Client: Which surface of the target does this binder cover?

Consultant: The target is a GCN5 family N-acetyltransferase from Lactobacillaceae. The 71-residue helical minibinder lies across a patch of aliphatic and aromatic side chains, bordered by polar residues and a glycine-containing loop. Every structure and outcome we discuss is computed, with no measurement behind it.

Client: Here is the target sequence: MEMDFKCKAFDQLSSKELFAIYQERVAVFVVEQECAYQEVDPDDLKAYHLFSRDNQGEIVAYARLIPTDDETARLGRVLVNKKYRQQGHATELVTEAIKQTKFLFPKSATLAIQAQYYLRAFYASFGAQIVSEPYLEDNIKHVDMTLKLK

And this is the starting binder, our first reference: MDEYERLREELVERYNFDEDEKELFKKILEFAREGNDRKAKYMLNQYALAYDTPRSARIAELVEEFIKRMR

Modelled complex:
Amino acid sequence: MEMDFKCKAFDQLSSKELFAIYQERVAVFVVEQECAYQEVDPDDLKAYHLFSRDNQGEIVAYARLIPTDDETARLGRVLVNKKYRQQGHATELVTEAIKQTKFLFPKSATLAIQAQYYLRAFYASFGAQIVSEPYLEDNIKHVDMTLKLK
Amino acid sequence: MDEYERLREELVERYNFDEDEKELFKKILEFAREGNDRKAKYMLNQYALAYDTPRSARIAELVEEFIKRMR
């Protein structure tokens, strides 16, 4: 399946697009993971929402890019719909996130990633570099990574 | 050895885990043993997404099924 990505600021999302995004985020991060918490947070209001949909309008892959300063976006809420996993869509999603971060910051851009330590090789394959010592968050080992984009 | 460690050893041998997979699944199954299914499932989902292959998806499925059986 060839991916057709959209990247929209919060205020540019249609109500149906927002519904699909939150339905899938809740399905993955709350229902699938059995975690009752405030998954929809205020960062959504300032984020760019990167997503693709199938021909039924259901989210295939999604991530958000949160501007944190004049050069940097933080990648978060990375998901691939359970029905569409095993097809390389995570790689396609991160590749598109890199492209969109360059559009957001045409002079100098940085993509910031808080990665689980054991999965650092995935982000390193895009050229991301480790910029912190390993640390624990919620008793899960993490490392900060950045990808400098020109 | 308990059922969690037995599963981990079976997966290591059957799927020829690399060093990151060995440590990752040690932690995943520790969370599951402690009843912290949320963290175990979160780590499983990120693993399946990052490795993004039929192999990783099958491994994640087996562990998820095991966690369900243990409840």
């Amino acid at each position: 399946m060839e991916m057709d990505f959209k990247c929209k600021a919060f205020d540019q999302l249609s109500s149906k697009e927002l519904f699909a995004i939150y339905q899938e985020r809740v399905a993955v991060f709350v229902v699938e993971q059995e975690c009752a918490y405030q998954e929809v947070d205020p960062d959504d209001l300032k984020a760019y929402h990167l997503f693709s949909r199938d021909n039924q309008g259901e989210i295939v892959a999604y991530a958000r890019l949160i501007p944190t300063d004049d050069e940097t976006a933080r990648l978060g809420r990375v998901l691939v719909n359970k029905k569409y996993r095993q097809q390389g869509h995570a790689t396609e999603l991160v590749t598109e996130a890199i492209k969109q971060t360059k559009f957001l910051f045409p002079k100098s851009a940085t993509l910031a990633i808080q990665a689980q330590y054991y999965l650092r090789a995935f982000y390193a394959s895009f050229g991301a570099q480790i910029v912190s010592e390993p640390y624990l968050e919620d008793n899960i080992k993490h490392v900060d990574m950045t990808l400098k984009l020109k | 050895m308990d059922e969690y460690e037995r599963l981990r050893e079976e997966l290591v041998e059957r799927y020829n885990f690399d060093e990151d997979e060995k440590e990752l699944f040690k932690k995943i199954l520790e969370f599951a043993r402690e009843g912290n299914d949320r963290k175990a499932k979160y780590m499983l989902n990120q693993y399946a997404l990052a490795y993004d292959t039929p192999r990783s998806a099958r491994i994640a499925e087996l562990v998820e099924e095991f966690i369900k059986r243990m409840r």

The first candidate is D20N/Y42L/L49Y. Binder Asp20 touches target Tyr118 and pairs with Arg120, binder Tyr42 meets target Gln33 and Ile140, and binder Leu49 rests against target Val78, Leu79, Val80 and Ala90. Does this make a better or a worse binder?

Consultant: A worse one, by prediction. No reliable bound arrangement emerges. Losing the salt bridge or crowding the aliphatic patch with tyrosine could be responsible, but the substitutions cannot be separated.

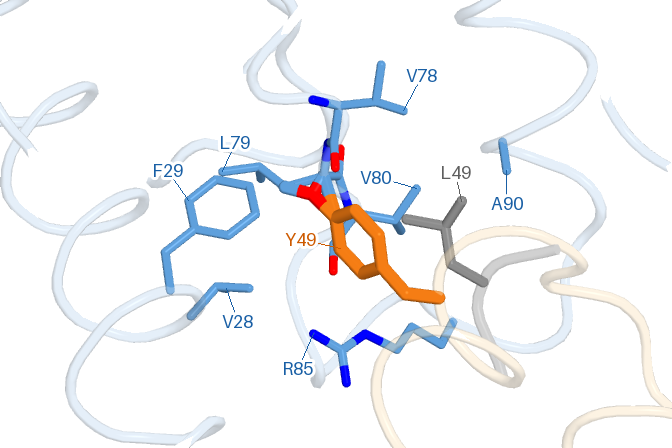
L49Y beside target Val78, Leu79, Val80 and Ala90, with the old side chain gray, the new one orange and target residues blue. These views use one predicted model apiece and draw its polar contacts as dashes; the text follows the consensus of the predictions, so the two can differ.

Client: Binder Met43, in the third helix, lies against target Ile140. What's the binding outcome of M43K?

Consultant: A predicted reduction, with no well-defined complex. Lysine probably brings a charge to a spot better suited to methionine's nonpolar chain.

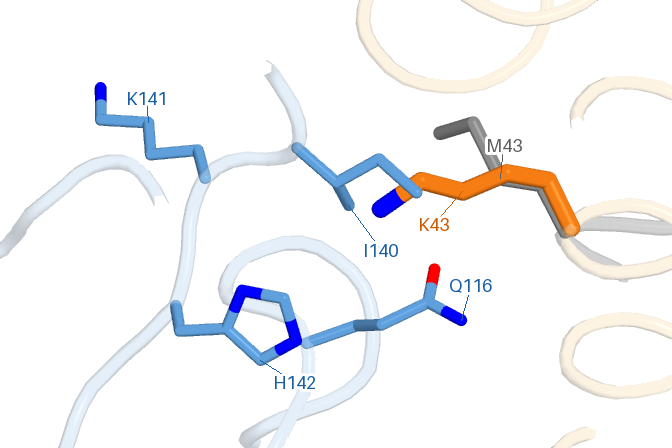
M43K laid onto the reference pose, near target Gln116, Ile140 and Lys141.

Client: Binder Lys39 hydrogen-bonds to the backbone of target Asp138, binder Tyr42 meets target Gln33 and Ile140, and binder Asp52 bonds to the target backbone at Gln86, Gly88 and His89. Does K39Y/Y42S/D52M favour or disfavour binding?

Consultant: It disfavours binding in the prediction, and the binder's placement becomes uncertain. Methionine cannot reproduce aspartate's hydrogen bonds to that loop, which is a plausible cause, though either other substitution may contribute.

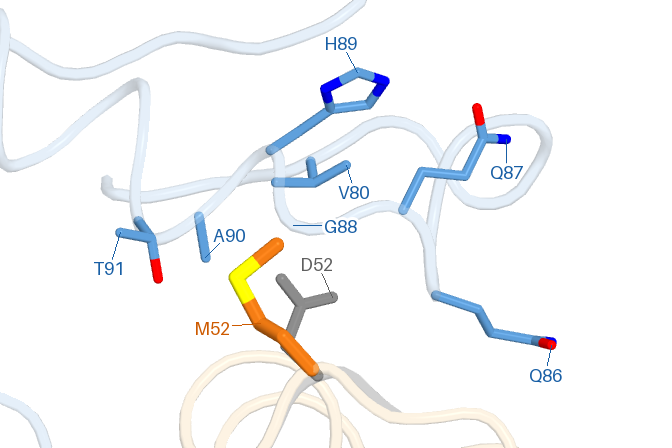
D52M laid onto the reference pose, beside target Gln86, Gly88 and His89.

Client: Binder Ala50, in the third helix, touches target Leu119 and Phe122. Would A50G be expected to raise or lower binding?

Consultant: Lower it, most likely. There is no dependable model of the complex, but glycine removes a nonpolar contact and may loosen this helix.

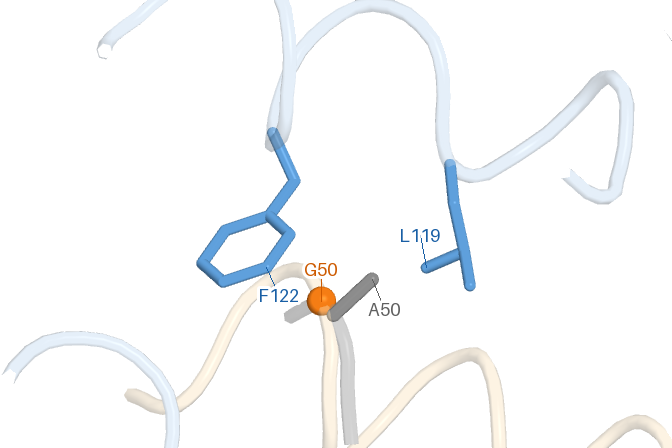
A50G next to target Leu119 and Phe122.

Client: Binder Phe31, in the second helix, leans on target Asn139 and Ile140. Is F31H a better or a worse binder?

Consultant: It is predicted to be worse, without a clear docking position. The smaller, more polar histidine may be a poorer partner for the target's isoleucine.

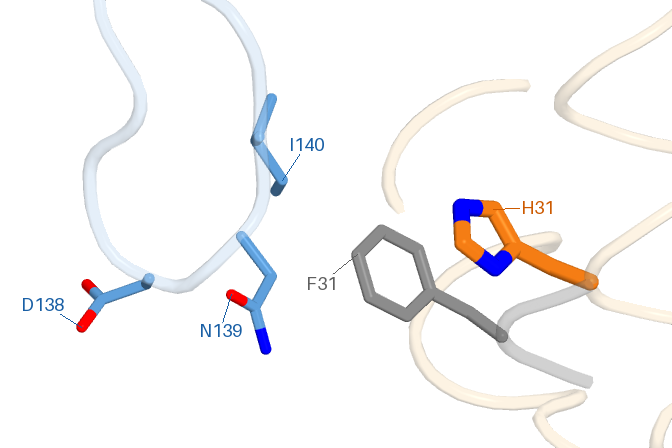
F31H near target Asp138, Asn139 and Ile140.

Client: Binder Ala57, in the fourth helix, contacts target Gln86. What comes of A57G?

Consultant: No meaningful shift in predicted binding. Glycine only grazes that glutamine, and binder Asp20 loses its contact with target Tyr118. The methyl group seems dispensable, and the starting design remains the reference.

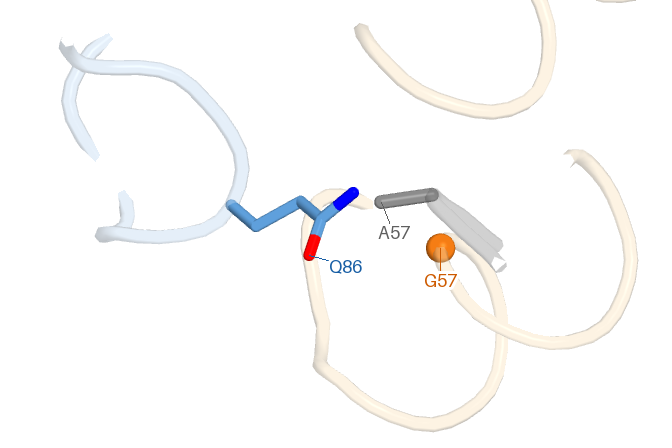
A57G beside target Gln86.

Client: Back at binder Ala50, against target Leu119 and Phe122, does A50L favour or disfavour binding?

Consultant: It strongly favours predicted binding, and this candidate becomes the reference. Leucine keeps both contacts and reaches target Tyr123, probably filling hydrophobic space that alanine leaves empty. Among other adjustments, binder Gln46 gains a hydrogen bond to target Gln33, and binder Tyr51 shifts from target Leu119 to Phe122.

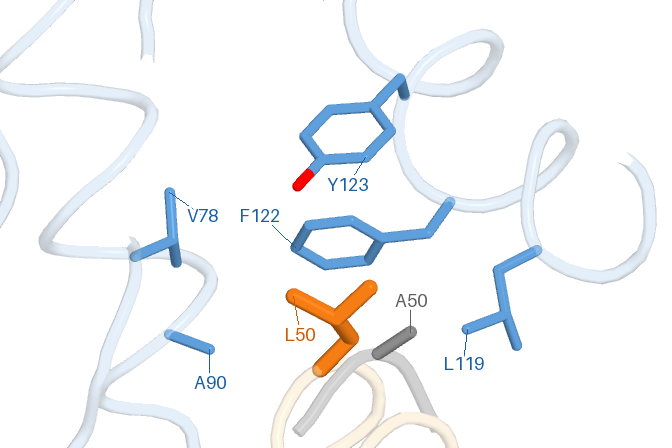
A50L among target Leu119, Phe122 and Tyr123.

Client: Binder Thr53, in a loop, just brushes target Gln86. Relative to the new reference, should T53I raise or lower binding?

Consultant: Lower it, according to the prediction. Isoleucine makes the same marginal contact. Binder Asn45 gains hydrogen bonds to target Glu32 and Gln33, but binder Asp52 no longer nestles against target Gly88 and Ala90, so the cost may come from disturbing that neighbouring aspartate.

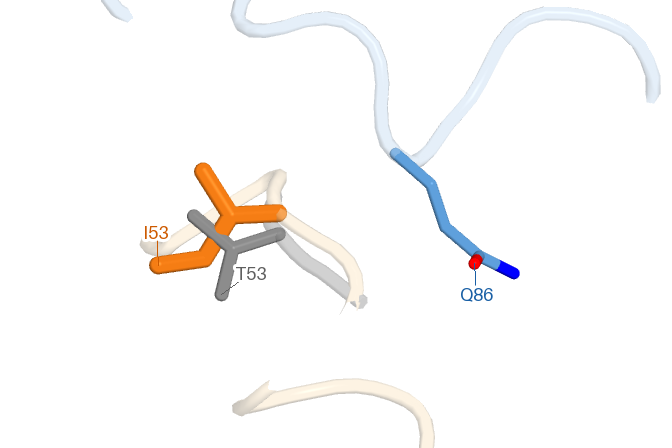
T53I near target Gln86.

Client: In the reference, binder Met43 touches target Tyr118, binder Leu49 touches target Leu79, and binder Asp52 engages the target's Arg85 to Ala90 stretch. Does M43Q/L49Y/D52G give a better or a worse binder?

Consultant: A far worse one, as modelled, with no trustworthy placement. Removing the carboxylate that bonds to the target's backbone is a likely contributor. However, the candidate also makes position 43 polar and position 49 bulkier, so the blame cannot be assigned.

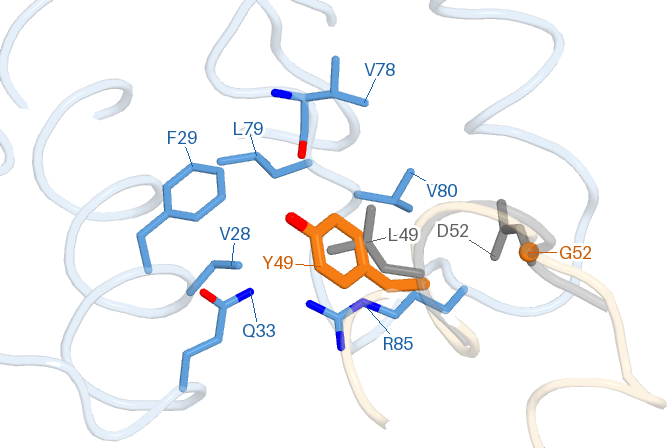
D52G and L49Y laid onto the reference pose, with target Val78, Leu79, Val80 and Arg85.

Client: Binder Leu50 sits against target Leu119, Phe122 and Tyr123. What's the outcome of L50E?

Consultant: A large predicted reduction, and no convincing complex. Burying glutamate among those side chains would presumably strip water from its charge with little compensation.

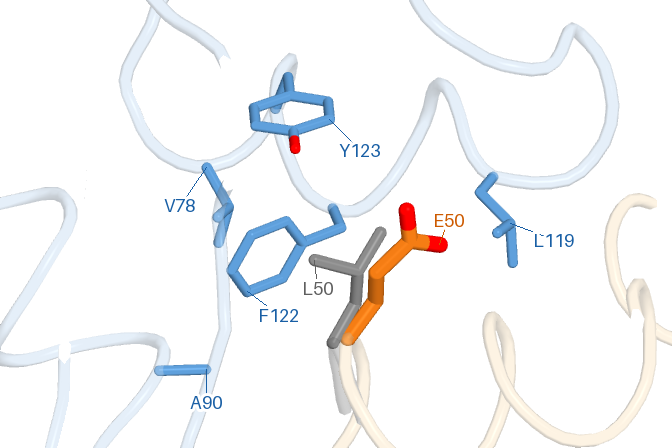
L50E laid onto the reference pose, facing target Leu119, Phe122 and Tyr123.

Client: Binder Leu24 contacts target Tyr118, binder Tyr42 contacts target Gln33 and Ile140, and binder Leu49 contacts target Leu79. Does L24G/Y42K/L49I favour or disfavour binding?

Consultant: It favours predicted binding by a wide margin, so all three join A50L in the reference. Binder Ile49 meets target Arg85 as well as Leu79, while binder Gly24 and Lys42 only skim the surface. Binder Glu23 leaves target Tyr118 for a salt bridge with Lys141, and binder Arg38 reaches target Cys35. Shedding bulk may let the helices settle differently, though this candidate alone cannot credit any single substitution.

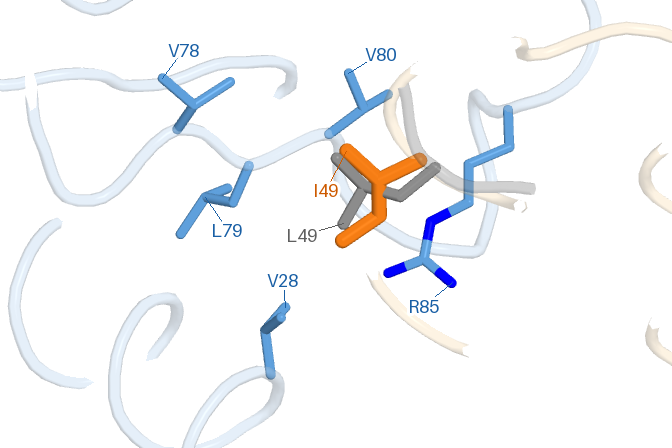
L49I beside target Leu79, Val80 and Arg85.

Client: Binder Leu50 still faces target Leu119, Phe122 and Tyr123. Would L50F be expected to raise or lower binding?

Consultant: Lower it, most likely, and by a lot. Phenylalanine keeps those partners and adds target Val78, yet binder Arg38, Tyr47 and Asp52 lose their respective contacts with target Cys35, Leu119 and Arg85. The rigid ring may be too large for the space, displacing the binder around it.

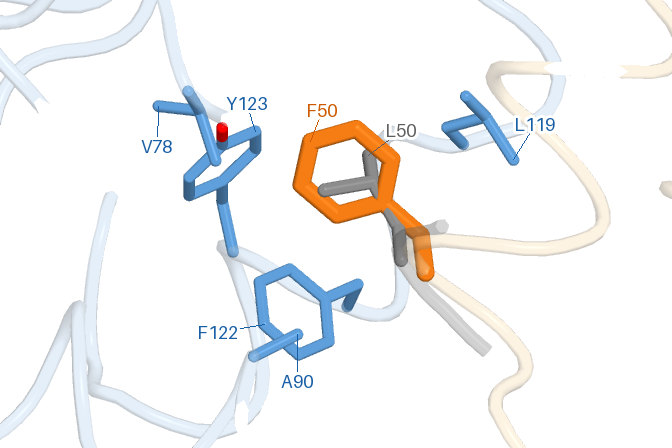
L50F among target Val78, Leu119, Phe122 and Tyr123.

Client: Binder Lys41 forms a salt bridge with target Glu34, binder Met43 lies on target Tyr118 and Ile140, and binder Leu44 grazes that same tyrosine. Is K41Q/M43F/L44N a better or a worse binder?

Consultant: A worse binder, in the prediction. Binder Gln41 scarcely reaches target Gln33 and Glu34, binder Phe43 trades target Ile140 for Leu119, and binder Asn44 has no lasting target contact. The salt bridge to target Lys141 also goes. Any of these changes could matter, as could asparagine's poor fit in a helix.

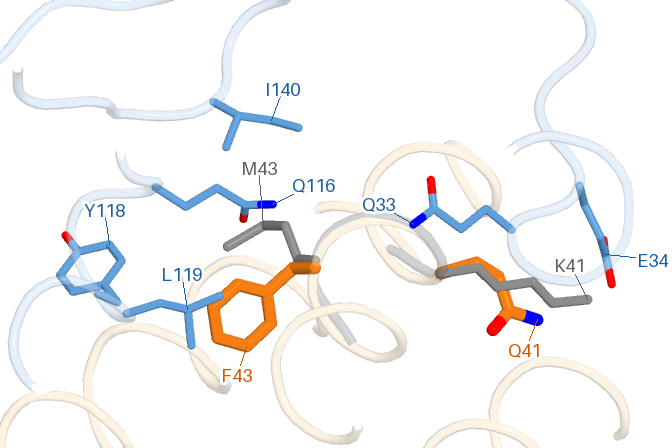
M43F and K41Q with target Gln33, Glu34, Tyr118, Leu119 and Ile140.

Client: Binder Glu23, in the second helix, supplies that salt bridge to target Lys141. What does E23V do to binding?

Consultant: No meaningful shift is predicted, so the reference stands. Valine makes no persistent contact with the target. The bridge apparently adds little, perhaps because water competes for both charges.

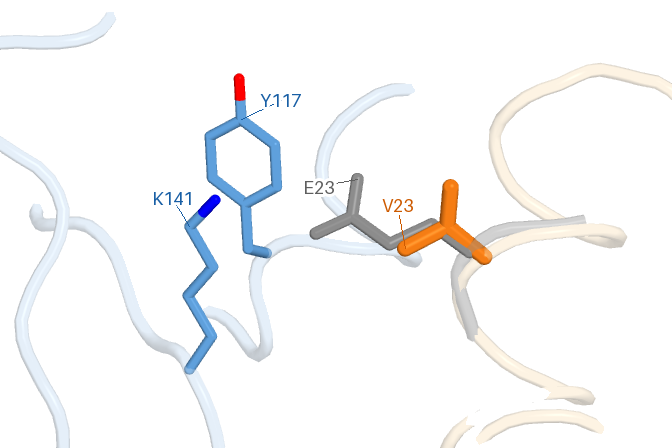
E23V near target Tyr117 and Lys141.

Client: Binder Lys39 rests on target Asp138 and bonds to its backbone. Does K39L favour or disfavour binding?

Consultant: It does neither in the model, and is not kept. Leucine only brushes target Asp138, Asn139 and Ile140. Binder Lys42 picks up a salt bridge with target Asp138, which may offset the lost hydrogen bond.

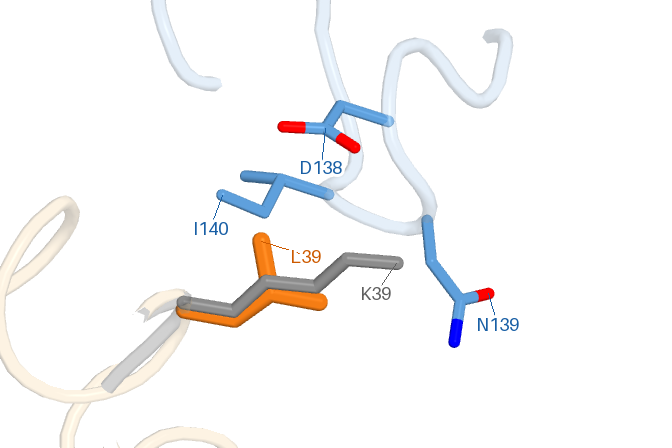
K39L beside target Asp138, Asn139 and Ile140.

Client: Binder Lys41, in the third helix, lies along target Glu34 and pairs with its charge. Should K41F raise or lower binding?

Consultant: It is expected to raise it, and this candidate becomes the reference. The ring lies across target Gln33 and Glu34. Binder Arg71 now pairs with that glutamate, and the backbone of binder Lys42 bonds to target Gln116. These gains seem to outweigh the loss of binder Asn45's hydrogen bonds and the approach of binder Asp37 to the like-charged target Glu34.

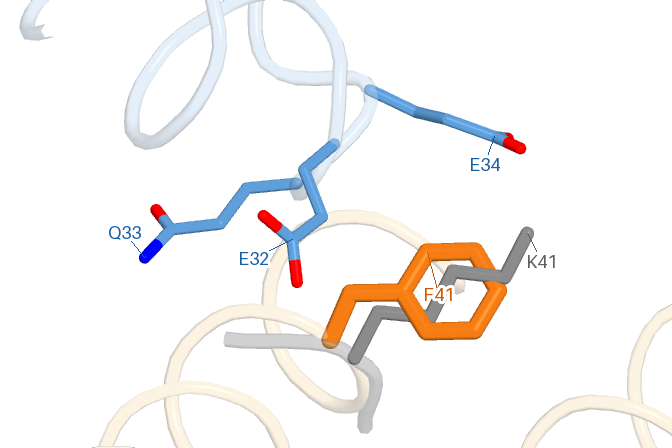
K41F alongside target Glu32, Gln33 and Glu34.

Client: Binder Gly24, in the second helix, hardly reaches target Tyr118. Does restoring leucine with G24L make a better or a worse binder?

Consultant: A worse one, by prediction, so glycine stays. Leucine regains its contact with the tyrosine, but binder Asp20 loses its own, and the bonds from binder Glu23 to target Lys141 and binder Lys42 to target Gln116 disappear. This isolates a benefit of glycine in the present background, probably from leaving room for the target's ring.

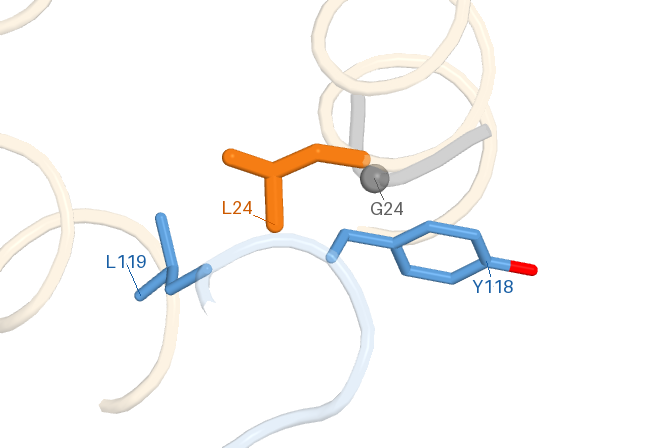
G24L next to target Tyr118 and Leu119.

Client: Which design comes out best overall?

Consultant: The one carrying L24G/K41F/Y42K/L49I/A50L. It is predicted to bind far better than the start, with a well-defined modelled interface. Its sequence is: MDEYERLREELVERYNFDEDEKEGFKKILEFAREGNDRKAFKMLNQYAILYDTPRSARIAELVEEFIKRMR

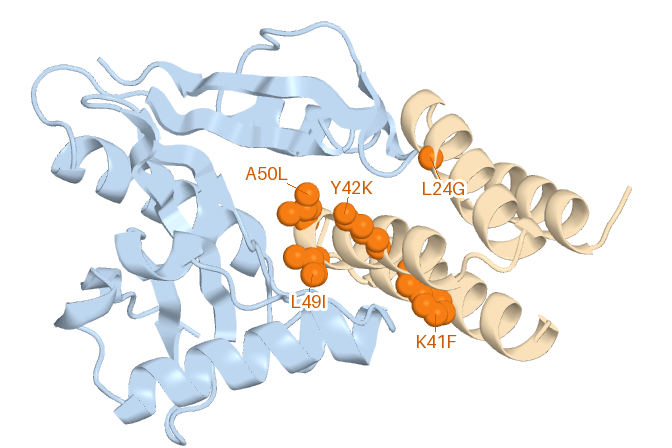
The whole final complex, with the target pale blue, the binder pale orange and side chains that differ from the start as orange spheres.

Client: So what does this target want from a binder?

Consultant: The predictions favour an interface carried by the binder's third helix and the loop after it. Binder position 50 shows the clearest preference: a medium aliphatic side chain against target Leu119, Phe122 and Tyr123. Leucine suits it, whereas glycine and alanine appear too small, phenylalanine too large and glutamate too polar. They also favour phenylalanine at binder position 41, over target Gln33 and Glu34, and glycine rather than leucine at binder position 24, beside target Tyr118.

Keep binder Phe31 and Met43 as nonpolar partners for target Ile140, avoiding histidine and lysine respectively. Binder Asp52, bonded to the target's backbone around Gly88, looks worth preserving, as do binder Ile49 and Lys42, although the evidence for these, and against tyrosine at 49, comes only from combined substitutions. Avoid isoleucine in place of binder Thr53. Binder positions 23, 39 and 57 tolerate the substitutions tried. Overall, predicted binding favours side chains that fit without costing their neighbours' contacts.